Side-chain replacements in a nanobody against a bacterial toxin

The target was a bacterial toxin, or possibly one domain of it, with this sequence: MASYKLSSAAESDLKRIWFRGLDEFGETQADAYYYRFIERFEQLAEQPYIAPAVDDIRQGYRRAVCGVDNIYYRIHGDSIKIMRVLGRQDAQLNL

The starting binder was a nanobody, a single antibody variable domain, with this sequence: QVQLVESGGGLVQPGGSLRLSCAASGFFFPLAAMNWYRQVPGQGLEWVTSIDLKGRTKYADSVKGRFTVSRDNPKSTVSLQMNSLKPEDTGVYYCMAEIKGPSDDDHWGQGTQVTVSS

Co-folded model of the target and the binder:
Amino acid sequence: MASYKLSSAAESDLKRIWFRGLDEFGETQADAYYYRFIERFEQLAEQPYIAPAVDDIRQGYRRAVCGVDNIYYRIHGDSIKIMRVLGRQDAQLNL
Amino acid sequence: QVQLVESGGGLVQPGGSLRLSCAASGFFFPLAAMNWYRQVPGQGLEWVTSIDLKGRTKYADSVKGRFTVSRDNPKSTVSLQMNSLKPEDTGVYYCMAEIKGPSDDDHWGQGTQVTVSS
């Protein structure tokens, strides 16, 4: 089964997103949005090349959309590593 | 540092109920799949139930219909509601976290004793 790993930065990104969602919208909405990321990570692990490469942003990265955020990941053999989860504006400042 | 602390064990009569709780700290709880195991006297360690990152649950055949696992992400807790308890449910119950982070390590709590006896 294809798998994914998270970088420390991606874990921090998810934590920030989840807590912001909890604060702004409550637990149900924060969990629902969070589950979309988990589902998306599983899908990307199964089909690593489905999202376009974004070498012009960062060499070796690919970018997939999830809600209002982008998932940046790299491919490592039969698995992927989730490098960042950032909103559009945050990608310009944090990559 | 990762810590898992179980509570809610005790002595109960057959047919009774207990609710176990596992309080987690030192990691981002929503990234963990949570598990309950038990050590039954005279037997090895036995998997009881799991709840994954998306809240989906699985149960050992011996506890289906009697036990219900749940998680509370804001409180960083996983709970095990145990109903219709039987003497064979007696054992030490452990909480275990499978954390999906930069290092995929399993972490175990200290356990809480459940005794089902008349």

Residues were numbered sequentially along each chain, without an antibody numbering scheme. The site on the target took in a strand from Y4 to S7 and helical residues between S8 and E42. It offered aromatic and aliphatic surface, including W18, F19, Y34, Y35 and I38, among charged residues such as K5, E11, E39 and E42. The nanobody faced it with all three binding loops (CDR1, CDR2 and CDR3) and part of its framework.

All structures and outcomes described here were computed, and none was measured in an experiment. In each round a script made one replacement in the working design, meaning the best design so far, and the two were compared.

In round 1, our model suggested that K54F, in CDR2, greatly hindered recognition of the target. The lysine had rested against the target's Y35 and I38 and formed salt bridges with E39 and E42. With phenylalanine, no reliable binding pose emerged. One possible reading was that a broad, rigid ring could not fit where a slender chain had lain.

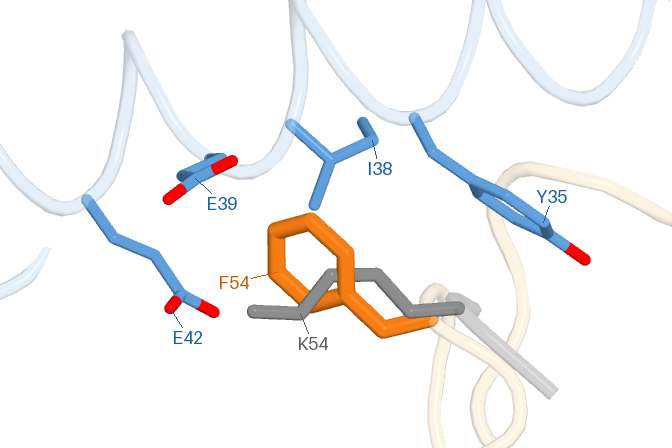
K54F with the target's Y35, I38, E39 and E42, drawn as in all close-ups with the old side chain gray, the new one orange and target residues blue. These views use one predicted model apiece and draw its polar contacts as dashes; only those that persist from model to model count as bonds in the text.

In round 2, judged against the working design, D104V in CDR3 conferred diminished predicted binding. The aspartate had formed a salt bridge with the target's K5, and the valine variant could not be placed on the target with confidence. Valine has no charge to offer a lysine, so the missing ion pair was the likely cause.

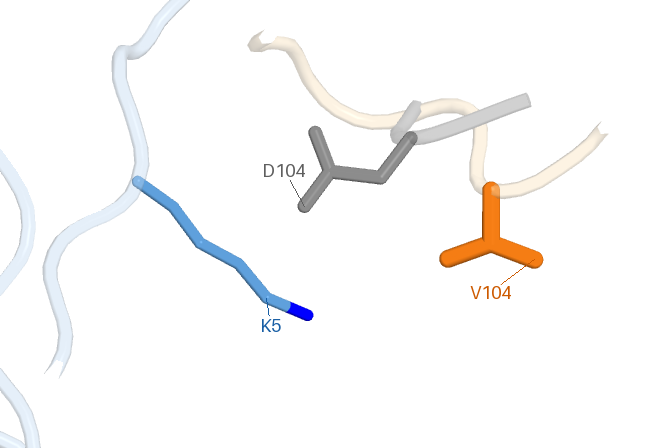
D104V beside the target's K5.

In round 3, F28R in CDR1 was predicted to weaken binding severely. The phenylalanine had nestled among the target's L14, K15, W18, F19 and Y34, a largely hydrophobic patch, and the arginine variant had no dependable pose. A charged group is costly to bury, and this one would probably also have been repelled by the target's K15.

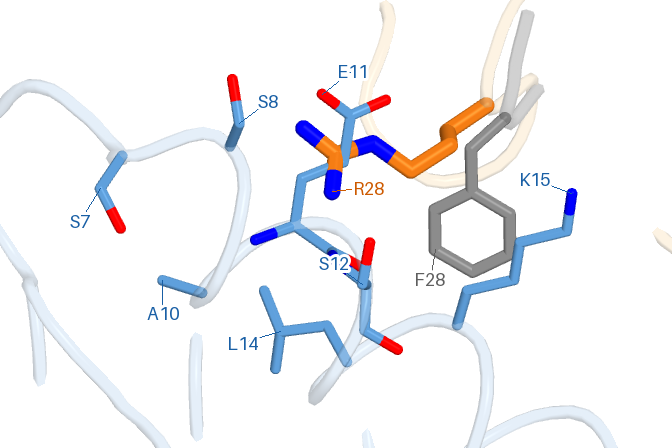
F28R laid onto the earlier design's pose, with the target's S7, S8, A10, E11, S12, L14 and K15.

In round 4, the model suggested that L31F, also in CDR1, strongly hindered recognition. The leucine had lain against the target's L6 and E11, and with phenylalanine the arrangement of the complex became uncertain. Both side chains are hydrophobic, which pointed to size or shape as the difficulty.

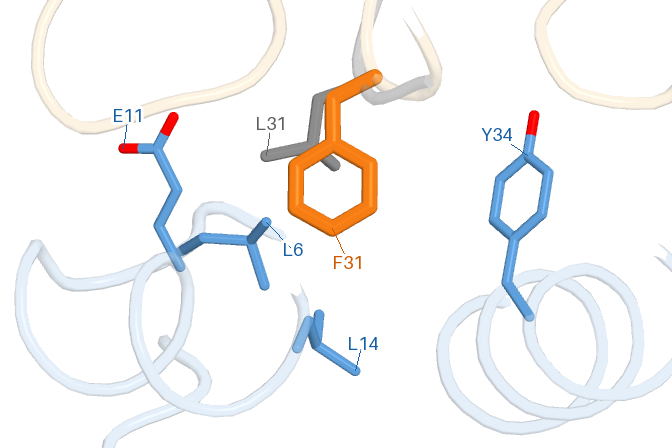
L31F with the target's L6, E11, L14 and Y34.

In round 5, compared with the working design, F28Y conferred much poorer predicted binding. Tyrosine kept the ring that had sat among the target's L14, K15, W18, F19 and Y34 and added only a hydroxyl, yet no trustworthy pose was found. The hydroxyl may have lacked room or a hydrogen-bonding partner. Together with the arginine result, this suggested a snug patch with little tolerance for polar groups.

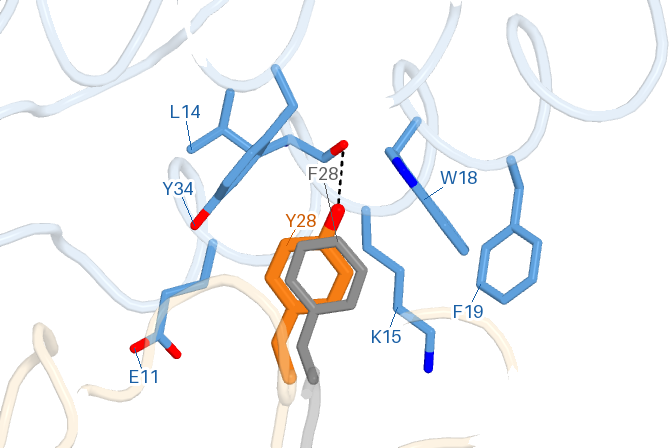
F28Y among the target's E11, L14, K15, W18, F19 and Y34.

In round 6, L53I in CDR2 sharply weakened predicted binding. The leucine had leaned on the target's I38, while the isoleucine variant did not settle convincingly on the target. Isoleucine has the same atoms as leucine but branches closer to the backbone, which may have disturbed the packing or the loop. The original contact alone did not explain so large an effect.

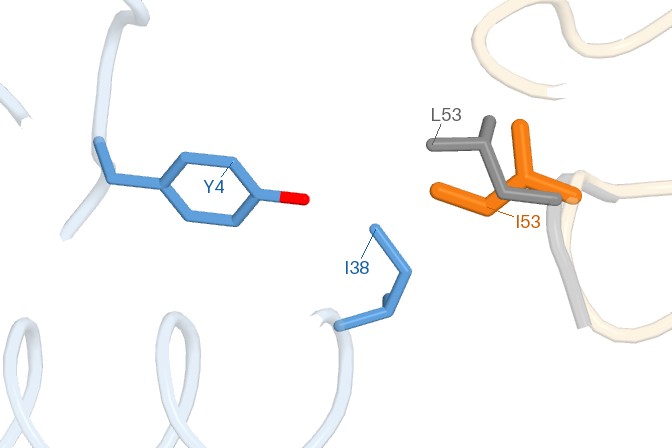
L53I with the target's Y4 and I38.

In round 7, the model indicated that L31D greatly hindered recognition. The leucine's packing against the target's L6 and E11 gave way to a complex with no well-defined pose. Aspartate removed hydrophobic surface and would have brought a negative charge close to that of E11, and either could have contributed.

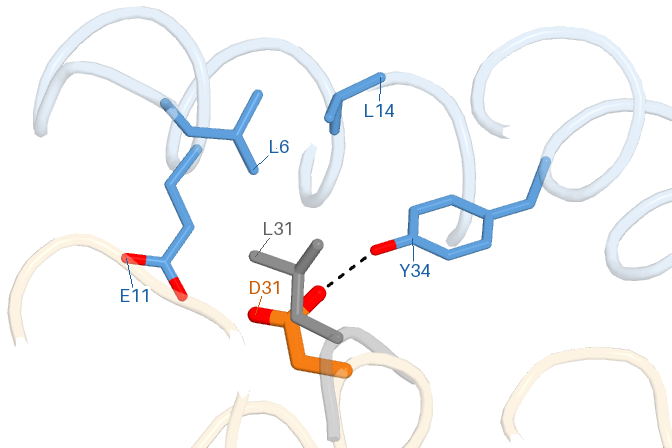
L31D with the target's L6, E11, L14 and Y34.

In round 8, judged against the working design, L31I conferred reduced predicted binding, though the drop was smaller than with phenylalanine or aspartate. Here too, no reliable pose replaced the one in which leucine met the target's L6 and E11. The ordering suggested that an aliphatic chain of this size suited the position best, and that even its branching mattered. The starting sequence remained the working design.

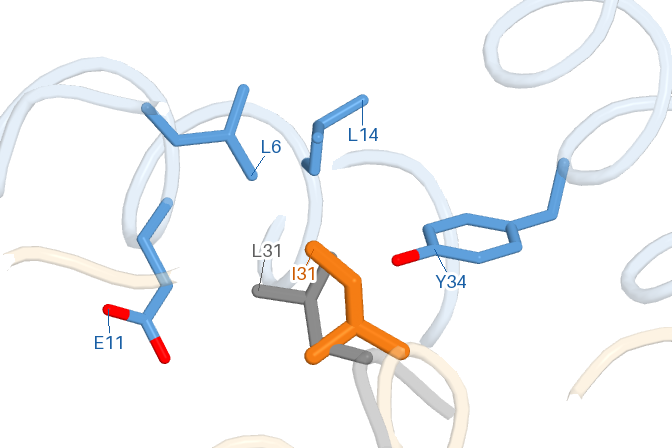
L31I with the target's L6, E11, L14 and Y34.

In round 9, K54I was predicted to improve binding greatly. Isoleucine gave up the lysine's salt bridges to the target's E39 and E42, but it kept the packing on Y35 and I38 and also lay against E39. Meanwhile the binder's R56 gained a salt bridge with E42. The apparent result was a division of labor, with a compact hydrophobic chain covering the helix and a nearby arginine supplying the charge. Phenylalanine's poor showing here therefore seemed more a matter of shape than of lost charge. K54I entered the working design.

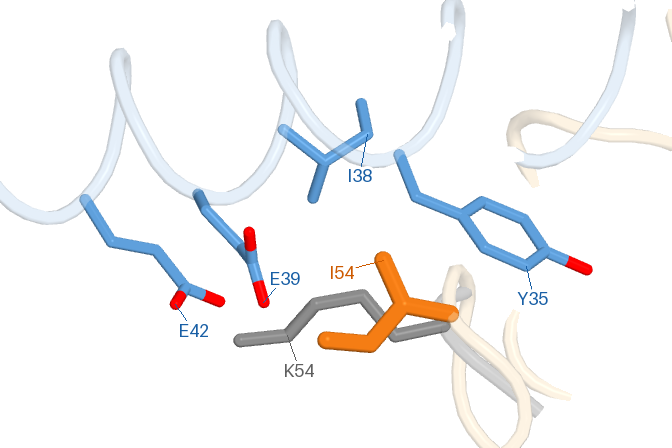
K54I with the target's Y35, I38, E39 and E42.

In round 10, the model suggested that P102S, in CDR3, did not appreciably affect recognition. Like proline, serine touched the target's S8, and it added hydrogen bonds to E11 through both its side chain and its backbone, where proline has no hydrogen to donate. The binder's framework residue N73 also gained packing against the target's D31. However, the binder's K100 lost its hydrogen bond and packing with the target's Y4. Gains and losses seemed to cancel, and proline was retained.

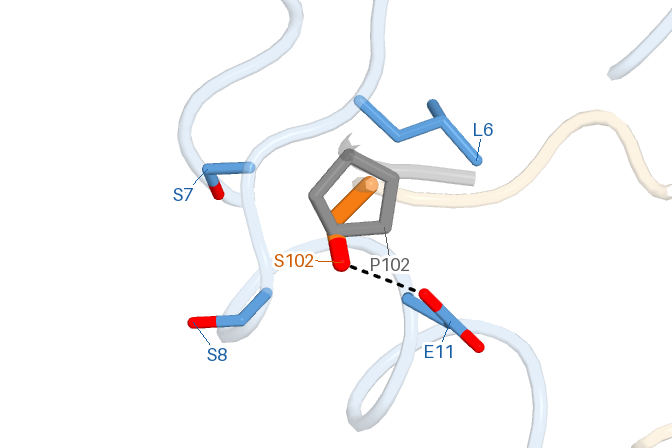
P102S with the target's L6, S7, S8 and E11.

In round 11, relative to the working design, K100F in CDR3 conferred greatly diminished predicted binding. The lysine had lain along the target's Y4 and made a hydrogen bond to its backbone. A phenylalanine side chain can pack against tyrosine but cannot donate that bond, a possible reason why this variant had no convincing pose.

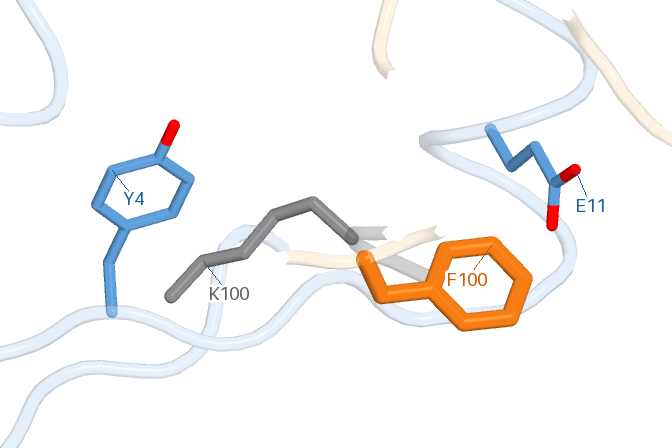
K100F laid onto the earlier design's pose, with the target's Y4 and E11.

In round 12, K100L was predicted to weaken binding severely. Leucine offered an aliphatic surface, as the lysine's stem had done against the target's Y4, but the model could not position this variant reliably. Hydrophobic character alone did not appear to substitute for a long chain with a charged tip.

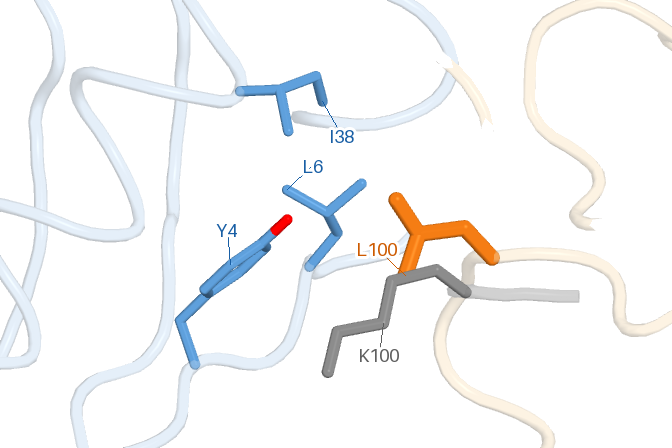
K100L with the target's Y4, L6 and I38.

In round 13, the model suggested that K100D strongly hindered recognition, again leaving the pose uncertain. Aspartate is short and negative, poorly suited both to lying along the target's Y4 and to bonding with a backbone carbonyl. All three replacements were consistent with a need for lysine's reach and positive charge. Yet P102S had shed the Y4 contacts at no clear cost, so those contacts were probably not the whole explanation.

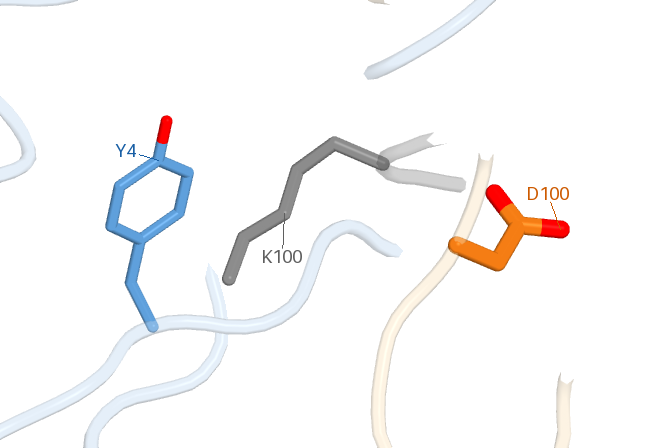
K100D laid onto the earlier design's pose, with the target's Y4.

In round 14, judged against the working design, G101R in CDR3 conferred weaker predicted binding. The glycine had only grazed the target's L6 and E11. Arginine packed against E11, but formed no salt bridge despite its opposite charge. The binder's K100 lost its hydrogen bond to the target's Y4, and P102 came away from the target's S8. Adding a side chain had apparently shifted the loop on both sides.

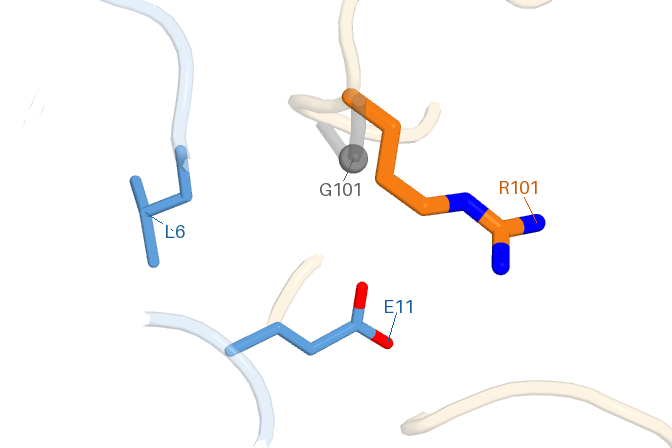
G101R with the target's L6 and E11.

In round 15, R56Q in CDR2 greatly weakened predicted binding. The arginine had formed a salt bridge with the target's E42, whereas the shorter, neutral glutamine made no lasting contact. Farther away, the binder's F28 lost contact with the target's L14, and its N73 with the target's W18. The ion pair may thus have helped to seat the whole nanobody, especially with lysine gone from position 54.

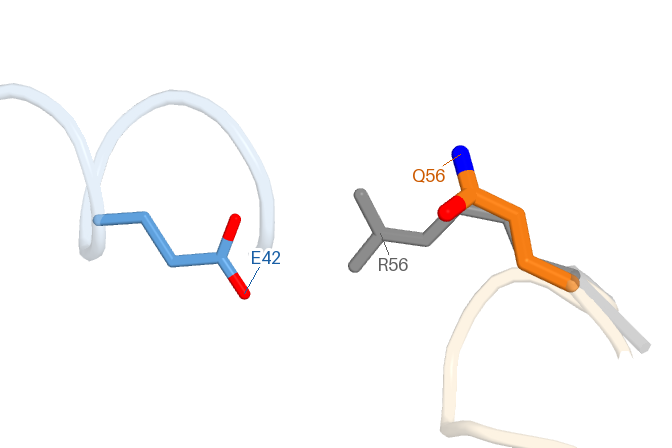
R56Q beside the target's E42.

In round 16, the model suggested that P30L, in CDR1, enhanced recognition of the target. Leucine packed on the target's W18 and Y34 and kept a backbone hydrogen bond to Y34, just as proline had, while the binder's L31 lost contact with the target's L6. These contacts did not explain the gain, although a larger, more adaptable hydrophobic chain may have fitted the aromatic rings more closely. P30L joined K54I in the working design.

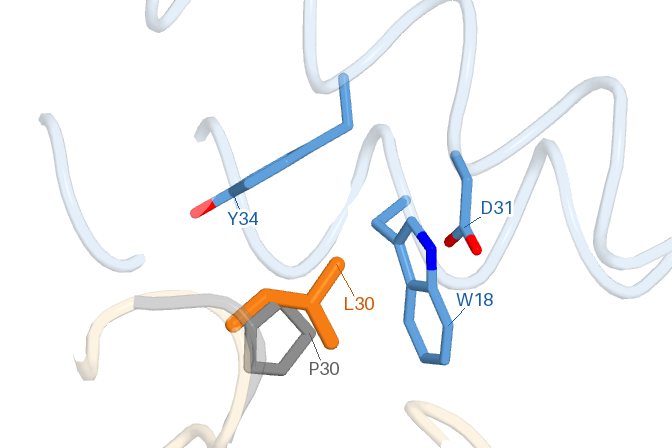
P30L with the target's W18, D31 and Y34.

In round 17, compared with the working design, G101Y conferred much lower predicted binding. Where glycine had brushed the target's L6 and E11, tyrosine packed against E11. The binder's K100 again lost its hydrogen bond to the target's Y4, and F28 parted from the target's F19. As with arginine, a new local contact came with losses elsewhere, suggesting that the loop needed glycine's small size or backbone freedom.

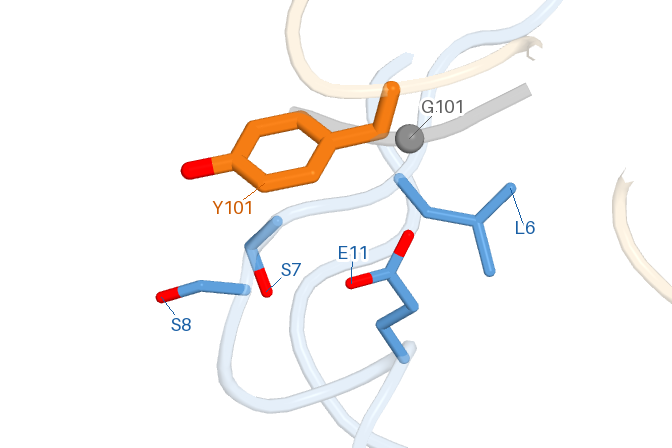
G101Y with the target's L6, S7, S8 and E11.

The best design overall carried K54I and P30L. It had a confidently modelled interface and was predicted to bind far better than the starting nanobody. Its sequence was: QVQLVESGGGLVQPGGSLRLSCAASGFFFLLAAMNWYRQVPGQGLEWVTSIDLIGRTKYADSVKGRFTVSRDNPKSTVSLQMNSLKPEDTGVYYCMAEIKGPSDDDHWGQGTQVTVSS

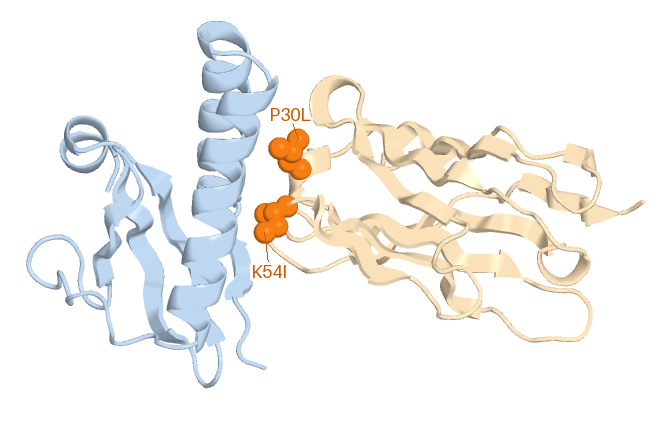
The whole final complex, with the target pale blue, the binder pale orange and the side chains that differ from the start as orange spheres.

For this target, the predictions favored closely fitted hydrophobic side chains in CDR1 and CDR2. In CDR1, that meant phenylalanine at 28 against the target's K15, W18, F19 and Y34, leucine at 30 against W18 and Y34, and leucine at 31 beside E11. In CDR2, it meant leucine at 53 on the target's I38 and isoleucine at 54 across Y35, I38 and E39.

Around this packing, the predictions favored specific charged partners: the binder's R56 for the target's E42, D104 for K5, and K100 reaching the backbone of Y4. Glycine was preferred at 101, while 102 accepted proline or serine. In the framework, N73 hydrogen-bonded to the target's D31 and Y35, P74 lay against W18 and E27, and D72 sat near the like charge of E27, but none of these positions was varied.

The changes to avoid, according to the predictions, were polar or charged groups at 28, an acid at 31, phenylalanine at 31 or 54, bulky side chains at 101, and loss of the charges at 56, 100 or 104. Even exchanging leucine for isoleucine was disfavored at 31 and 53, so the modelled site appeared to select for side-chain shape as well as chemistry.